Substitutions in an antibody Fv modelled against a DUF4258 protein

The starting design was an antibody Fv modelled across a helical face and the adjoining strands of a DUF4258 domain-containing protein from Candidatus Gottesmanbacteria. All structures and binding outcomes here were computational predictions, and none was measured.

Target: MMKIRYTKHAALEKLAILEQHNFVVTRRQIREIIFRPDHQEPGKHPFQFIASKQVDERHILRVVYRKDDDIIIVITFYPAEIGRYY

Starting design: VH: QVQLQQSGAELVKPGASVKLSCKASGYTSPYNFMQWVKQRPGQGLEWIGEIDVADGETNYNQKFKGKATLTVDTSSSTAYMQLSSLTSEDSAVYYCANHYLESIYWGQGTTLTVSS VL: DVVMTQTPLSLPVSLGDQASISCRSSQSLLQIDGNILLHWYLQKPGQSPKLLIYKVSIRHSGVPDRFSGSGSGTDFTLKISRVEAEDLGVYFCSQDNLDSSTFGGGTKLEIK

Computed backbone of the complex, before any changes:
Amino acid sequence: MMKIRYTKHAALEKLAILEQHNFVVTRRQIREIIFRPDHQEPGKHPFQFIASKQVDERHILRVVYRKDDDIIIVITFYPAEIGRYY
Amino acid sequence: QVQLQQSGAELVKPGASVKLSCKASGYTSPYNFMQWVKQRPGQGLEWIGEIDVADGETNYNQKFKGKATLTVDTSSSTAYMQLSSLTSEDSAVYYCANHYLESIYWGQGTTLTVSS
Amino acid sequence: DVVMTQTPLSLPVSLGDQASISCRSSQSLLQIDGNILLHWYLQKPGQSPKLLIYKVSIRHSGVPDRFSGSGSGTDFTLKISRVEAEDLGVYFCSQDNLDSSTFGGGTKLEIK
């Protein structure tokens, strides 16, 4: 089973900061996006990926992660308007 | 603002265990890390480990694996550190420190004295 | 493990002086997310540490603007433009990475 780890920026700052701006993101949602994305593309670096999924009427959530063997490391995530990227 | 209240001073005998507590308040999000730091008299700060309060995952300084065990009780907003097989080398002030948003908040410290 | 080396160990000053404290890491602190989690703290006698600077250069709320942090890679500096009596104490840097945190050995800012 793939284990998911978070950078401290992703785990602490991103989740809490987005919640303060009324954009609630849960670790369960992030897991769902990684494993069942609407769209996935390679990231800037080897073994890095960007998974995207629509999360409300106007937004997708994009999750940037790295895959190292049996471990997924969530690097960052951010909301975007539908259609901005694909 | 996050506020941390640590448990009171402890005087214990070698070979015993002790459980120190750190009660947190003042945050509205479950996304924070509680860290534990050791400081012996007149010495610097030594990171023991941390616990992700949201999911209970821990990271330990290799030096403290087997010595320290970190847990959290989310219903009481309290983090705990158990120290086992105490020796005089464990006599120190122990701090909890909470990483929340773009800040790190420190408790007042708990003095542990291990004496025969 | 990342080793954090602070210099000087002791920094005697007169009030009003500029002070500069160095923190050097054994390896780059640039994380895979592009952040550098290098922080500065002040510990006054008998007190717990208090955060001064977050992520290299972001001044914590309530910290006077005479404090500034800078650096990149392995070399980081805390500057105090005009030392006041309330600034005396021991300064620590720290780094966080995915698995651990480490502290520098401390720099005692004291009166000449």

Residues are numbered sequentially along each chain, and binder residues are marked VH or VL. VH covered the target's helix, with Phe33 against Ala11 and Leu12, Tyr31 against Leu15, and Leu101 against Ala16, Ile17 and Gln20. VL Ile32 lay on the strand residues Ile73 and Ile75. Salt bridges joined VH Glu50 to target Lys8, VH Asp52 and Asp55 to Arg27, VL Lys55 to Glu13, and VL Asp99 to Arg5. Each variant was compared with the baseline, the best design up to that point.

Variant 1. VH D52E with VL Y54E left predicted affinity about the same. The longer VH Glu52 kept the salt bridge to target Arg27, whereas VL Glu54 lost the tyrosine's hydrogen bond to target Glu13 and found no steady partner. A new backbone hydrogen bond from VL Asn97 to target Lys8 may have compensated. The starting design remained the baseline.

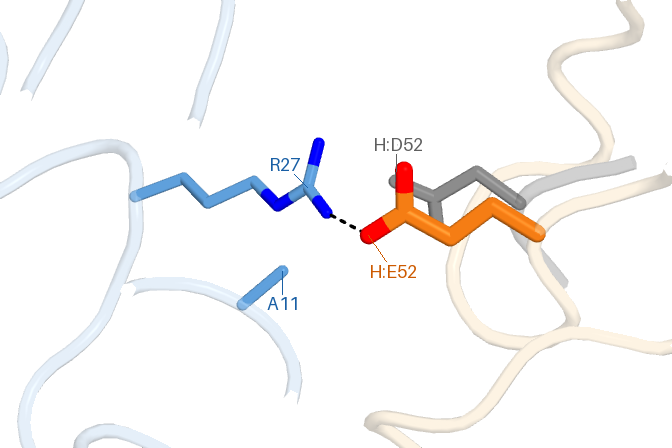
VH D52E near target Ala11 and Arg27, with the old side chain gray, the new one orange and target residues blue. These views use one predicted model apiece and draw its polar contacts as dashes; a bond that most other predictions lack is treated as absent in the text.

Variant 2. VH S29D with VL Y54L was predicted to destabilize the complex greatly, and was discarded. The model could not place the Fv reliably. VH Ser29 had touched target Ala16 and hydrogen-bonded to Glu19, where an aspartate would bring like charges together. Since variant 1 had tolerated losing VL Tyr54, this repulsion was the likelier cause.

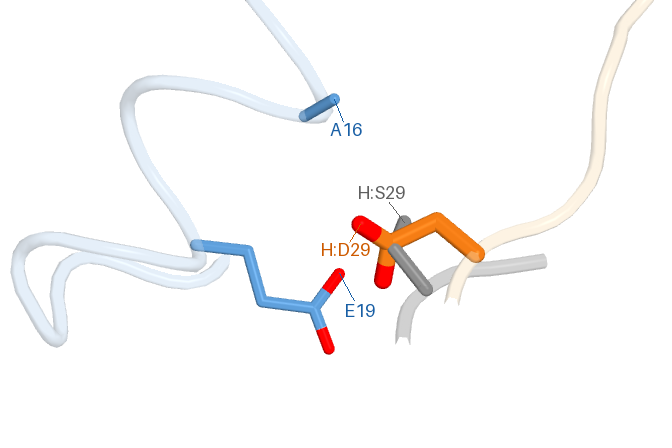
VH S29D beside target Ala16 and Glu19.

Variant 3. For VH Y31N with VH L101Y, the predicted effect was positive, and the pair entered the baseline. VH Asn31 kept the contact with target Leu15 and exchanged a hydrogen bond to the Val25 backbone for one to Arg27. VH Tyr101 touched Ala16 but no longer Ile17 or Gln20. Elsewhere, VH Ala54 met target Arg27 and VL Asp33 met His9, while VL Ile32 left Thr7 and Ile73. A compact polar residue may suit VH 31, although neither substitution was tested alone.

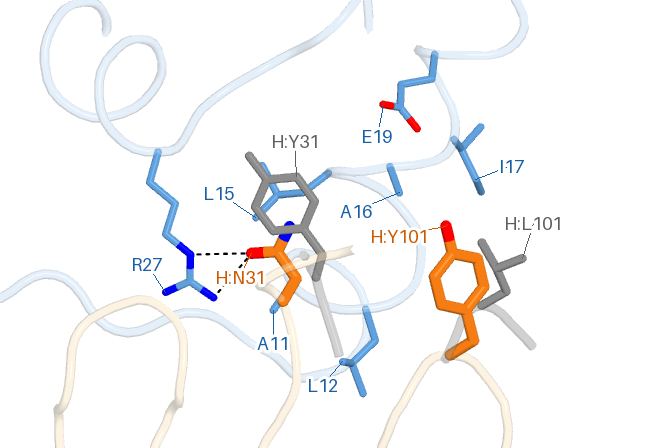
VH Y31N and L101Y with target Ala11, Leu12, Leu15, Ala16, Ile17, Glu19 and Arg27.

Variant 4. With VH E50Y and VH Y101M, predicted affinity decreased sharply, and the baseline was kept. No dependable binding orientation emerged. Tyrosine at VH 50 removed the charge that had paired with target Lys8 and added bulk. That seemed more disruptive than putting a flexible methionine where VH Tyr101 had touched Ala16, but the effects were not separated.

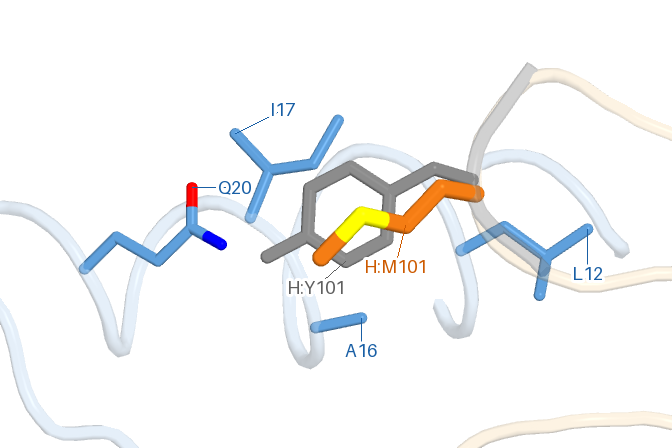
VH Y101M near target Leu12, Ala16, Ile17 and Gln20.

Variant 5. VH F33Y with VL D99W had an essentially neutral predicted effect and was not adopted. VH Tyr33 lay against target Lys8, Ala11 and Leu12 just as phenylalanine had, so the site appeared to accommodate a hydroxyl. VL Asp99 had no steady contact in this baseline, and tryptophan reached target Arg5 and Ile71. The added contact brought no clear benefit.

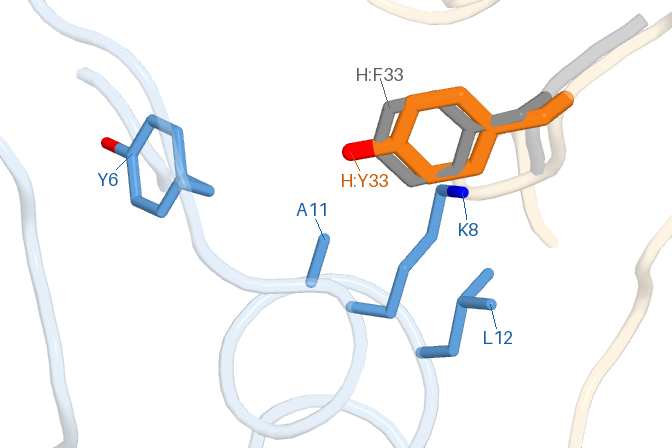
VH F33Y among target Tyr6, Lys8, Ala11 and Leu12.

Variant 6. Combining VH F33Y with VL D33K gave a strongly negative predicted effect, and the pair was rejected. The Fv's position became uncertain. Because VH Tyr33 had kept its contacts in variant 5, suspicion fell on the lysine. VL Asp33 had rested against target His9, and a longer, positive side chain may have fitted poorly there.

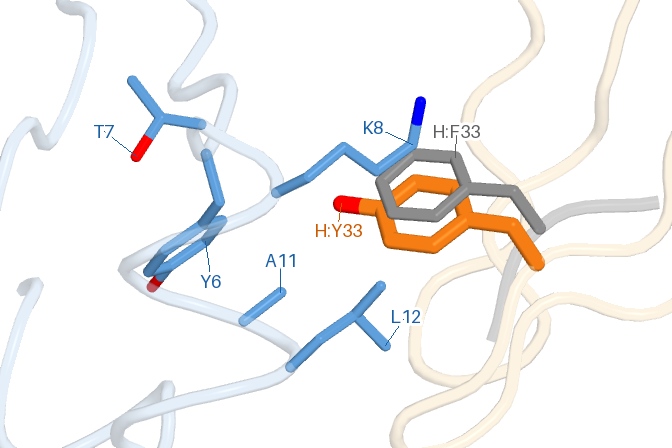
VH F33Y with target Tyr6, Thr7, Lys8, Ala11 and Leu12.

Variant 7. VH D55H with VH E102D decreased predicted affinity greatly, so the baseline stood. No credible complex was obtained. Histidine, usually neutral, would be a poor replacement for VH Asp55 in its salt bridge with target Arg27. The other substitution shortened an acidic side chain near target Glu13 without removing its charge. The lost bridge was the simpler explanation, though unproven.

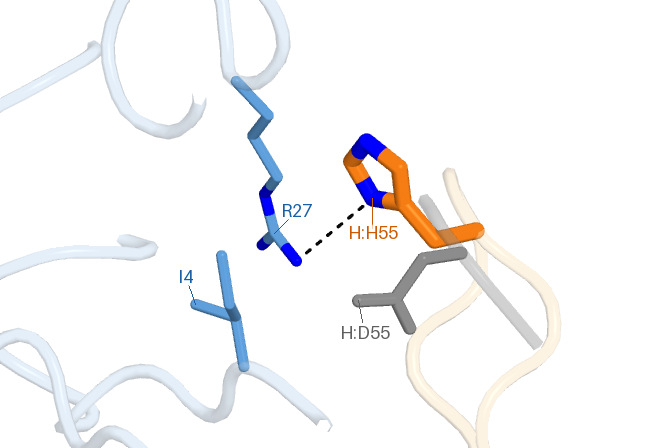
VH D55H near target Ile4 and Arg27.

Variant 8. VH D52L and VH E57W together were predicted to destabilize the complex severely and were dropped. The model gave no trustworthy arrangement. Unlike the glutamate of variant 1, leucine at VH 52 could not form a salt bridge with target Arg27. VH Glu57 had only grazed target Lys3, but tryptophan removed another acid facing this basic surface.

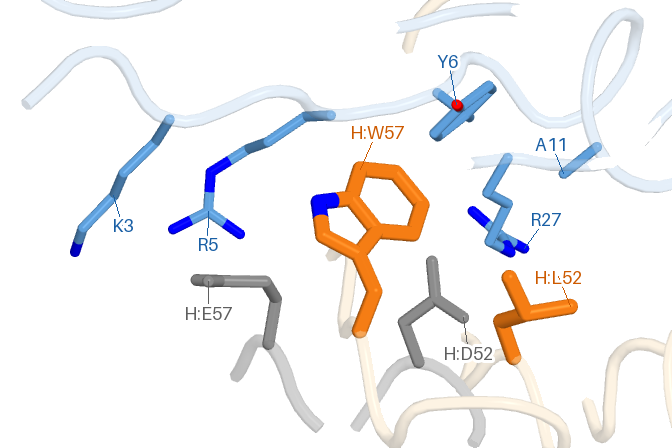
VH D52L and E57W with target Lys3, Arg5, Tyr6, Ala11 and Arg27.

Variant 9. The predicted effect of VH F33Y with VL L37F was strongly negative, and neither was kept. The binding mode was unresolved. VH Phe33 and VL Leu37 had both touched target Lys8. Given the earlier tolerance of tyrosine, the ring at VL 37 may have crowded that lysine, alone or together with the new hydroxyl.

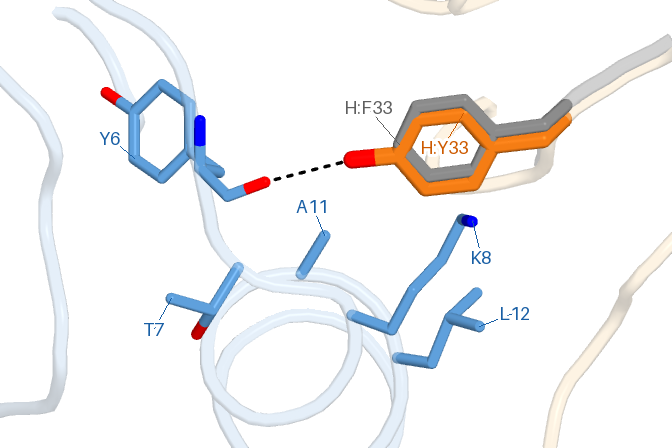
VH F33Y beside target Tyr6, Thr7, Lys8, Ala11 and Leu12.

Variant 10. Predicted affinity decreased steeply with VH E50F and VL D96T, leaving the baseline unchanged. The Fv could not be positioned with confidence. Both original acids had formed salt bridges with target Lys8, and neither replacement could balance its charge. Together with variant 4, this suggested that an aromatic ring was a poor substitute for VH Glu50.

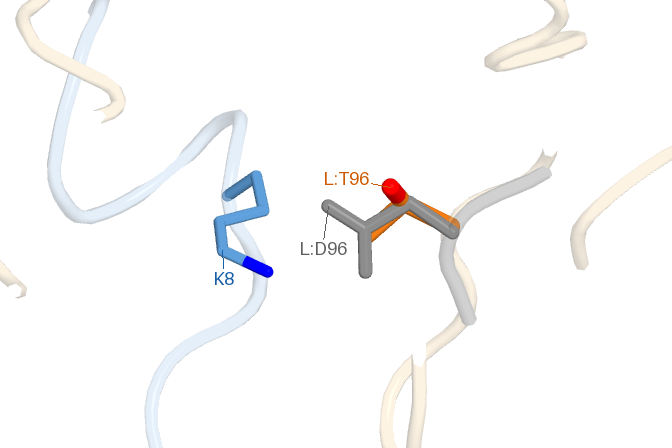
VL D96T near target Lys8, with the variant laid onto the earlier design's pose.

Variant 11. VH A54Q with VL I32Y was predicted to destabilize the complex markedly and was set aside. No reliable placement was found. VH Ala54 had sat against target Arg27, and VL Ile32 against Ile75. Both replacements were larger, so crowding at either site was plausible, but the contacts did not establish a cause.

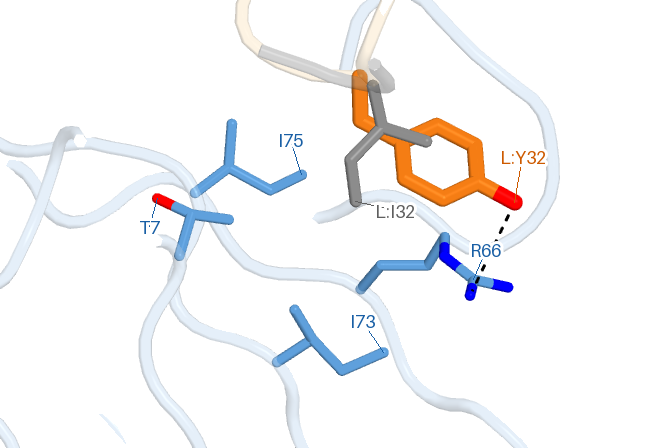
VL I32Y near target Thr7, Arg66, Ile73 and Ile75.

Variant 12. VH Y101V with VH E102S increased predicted affinity and became the baseline. Where tyrosine had touched target Ala16, the small, branched VH Val101 made a hydrophobic contact with Ile17. VH Ser102 had no steady partner but removed a negative charge near target Glu13. VH Ser29 also met Ala16, and VH Glu57 formed a salt bridge with Lys3. Better packing or reduced repulsion could have contributed.

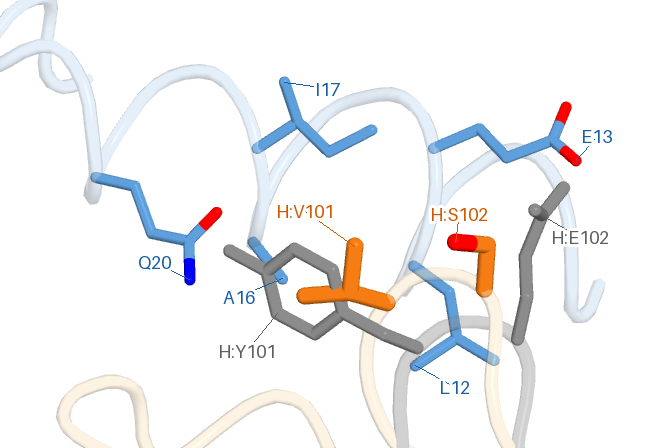
VH Y101V and E102S with target Leu12, Glu13, Ala16, Ile17 and Gln20.

Variant 13. For VH S29E with VL L37I, the predicted effect was negative, and the baseline was retained. VH Glu29 still touched target Ala16 but lost the hydrogen bond to Glu19, while VL Ile37 preserved the contact with Lys8. The salt bridge from VL Asp99 to target Arg5 also disappeared, as did contacts with Lys3 and His9. As in variant 2, an acid facing Glu19 was the likely liability.

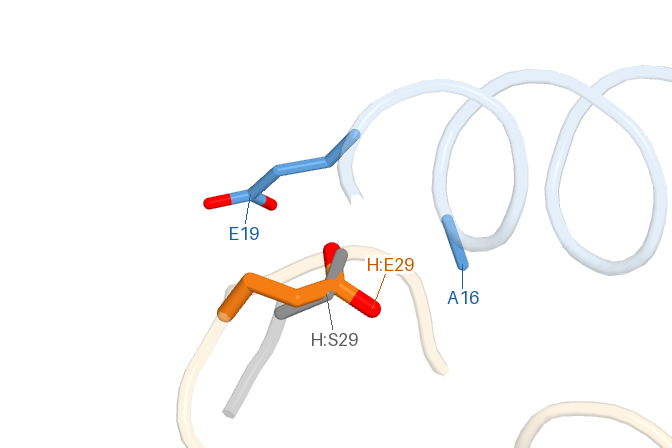
VH S29E beside target Ala16 and Glu19.

Variant 14. VH N31M with VL D33H caused a large decrease in predicted affinity and was not carried forward. The modelled orientation was unreliable. VH Asn31 had touched target Leu15 and Ala16 and hydrogen-bonded to Arg27, a polar role that methionine would fill poorly. Histidine, like lysine earlier, removed the VL Asp33 carboxylate beside target His9. Either loss could have been responsible.

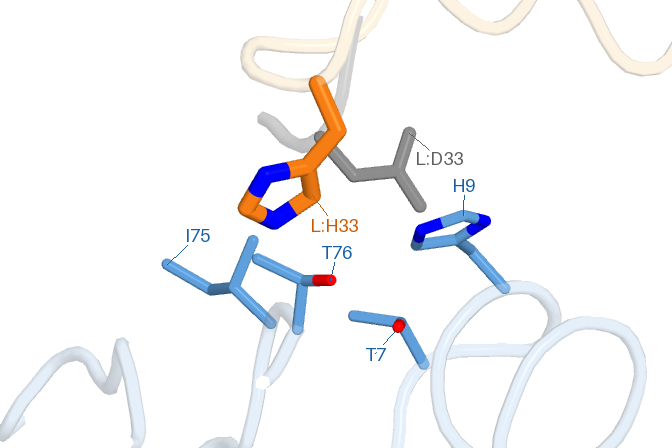
VL D33H near target Thr7, His9, Ile75 and Thr76, with the variant laid onto the earlier design's pose.

Variant 15. VH P30T with VH S102E was predicted to stabilize the complex, and both were adopted. VH Pro30 had only brushed target Glu19, and threonine made no steady contact, but neighboring VH Asn31 gained a hydrogen bond to Glu19. Replacing proline may have let the loop adjust. The gain came despite VH Glu102 restoring a like charge near target Glu13 and VL Asp96 losing its bridge to Lys8, so the contacts explained it only partly. It also cast doubt on charge relief as the reason for the gain in variant 12.

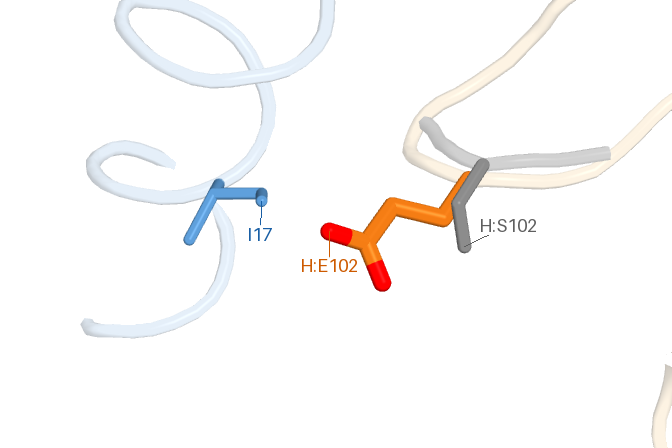
VH S102E with target Ile17.

Variant 15 was the best design overall, with a confidently modelled interface and predicted affinity far above that of the start. Its net substitutions were VH P30T, Y31N and L101V.

Final design: VH: QVQLQQSGAELVKPGASVKLSCKASGYTSTNNFMQWVKQRPGQGLEWIGEIDVADGETNYNQKFKGKATLTVDTSSSTAYMQLSSLTSEDSAVYYCANHYVESIYWGQGTTLTVSS VL: DVVMTQTPLSLPVSLGDQASISCRSSQSLLQIDGNILLHWYLQKPGQSPKLLIYKVSIRHSGVPDRFSGSGSGTDFTLKISRVEAEDLGVYFCSQDNLDSSTFGGGTKLEIK

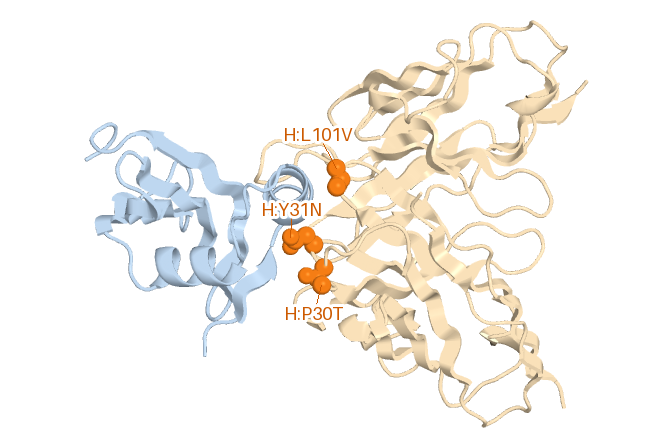
The final complex, with the target pale blue, the binder pale orange and side chains that differ from the start as orange spheres.

Although no substitution was tested alone, the predictions favored a binder that met this target's basic residues with acids: VH Glu50 for Lys8, VH Asp52 (or glutamate) and Asp55 for Arg27, and VH Glu57 for Lys3. Along the helix, they favored an aromatic ring at VH 33 over Ala11 and Leu12, a compact hydrophobic residue at VH 101 against Ile17, and neutral hydrogen-bond donors at VH 29 and 31 facing Glu19, with threonine at VH 30. The favored VL residues were aliphatic at 32 and 37, against target Ile75 and Lys8, with Asp33 beside His9 and Lys55 paired with Glu13.

The predictions argued against acids at VH 29, removal of the VH acids that paired with Lys8 and Arg27, replacement of VL Asp33 with lysine or histidine, and larger side chains at VH 54, VL 32 or VL 37.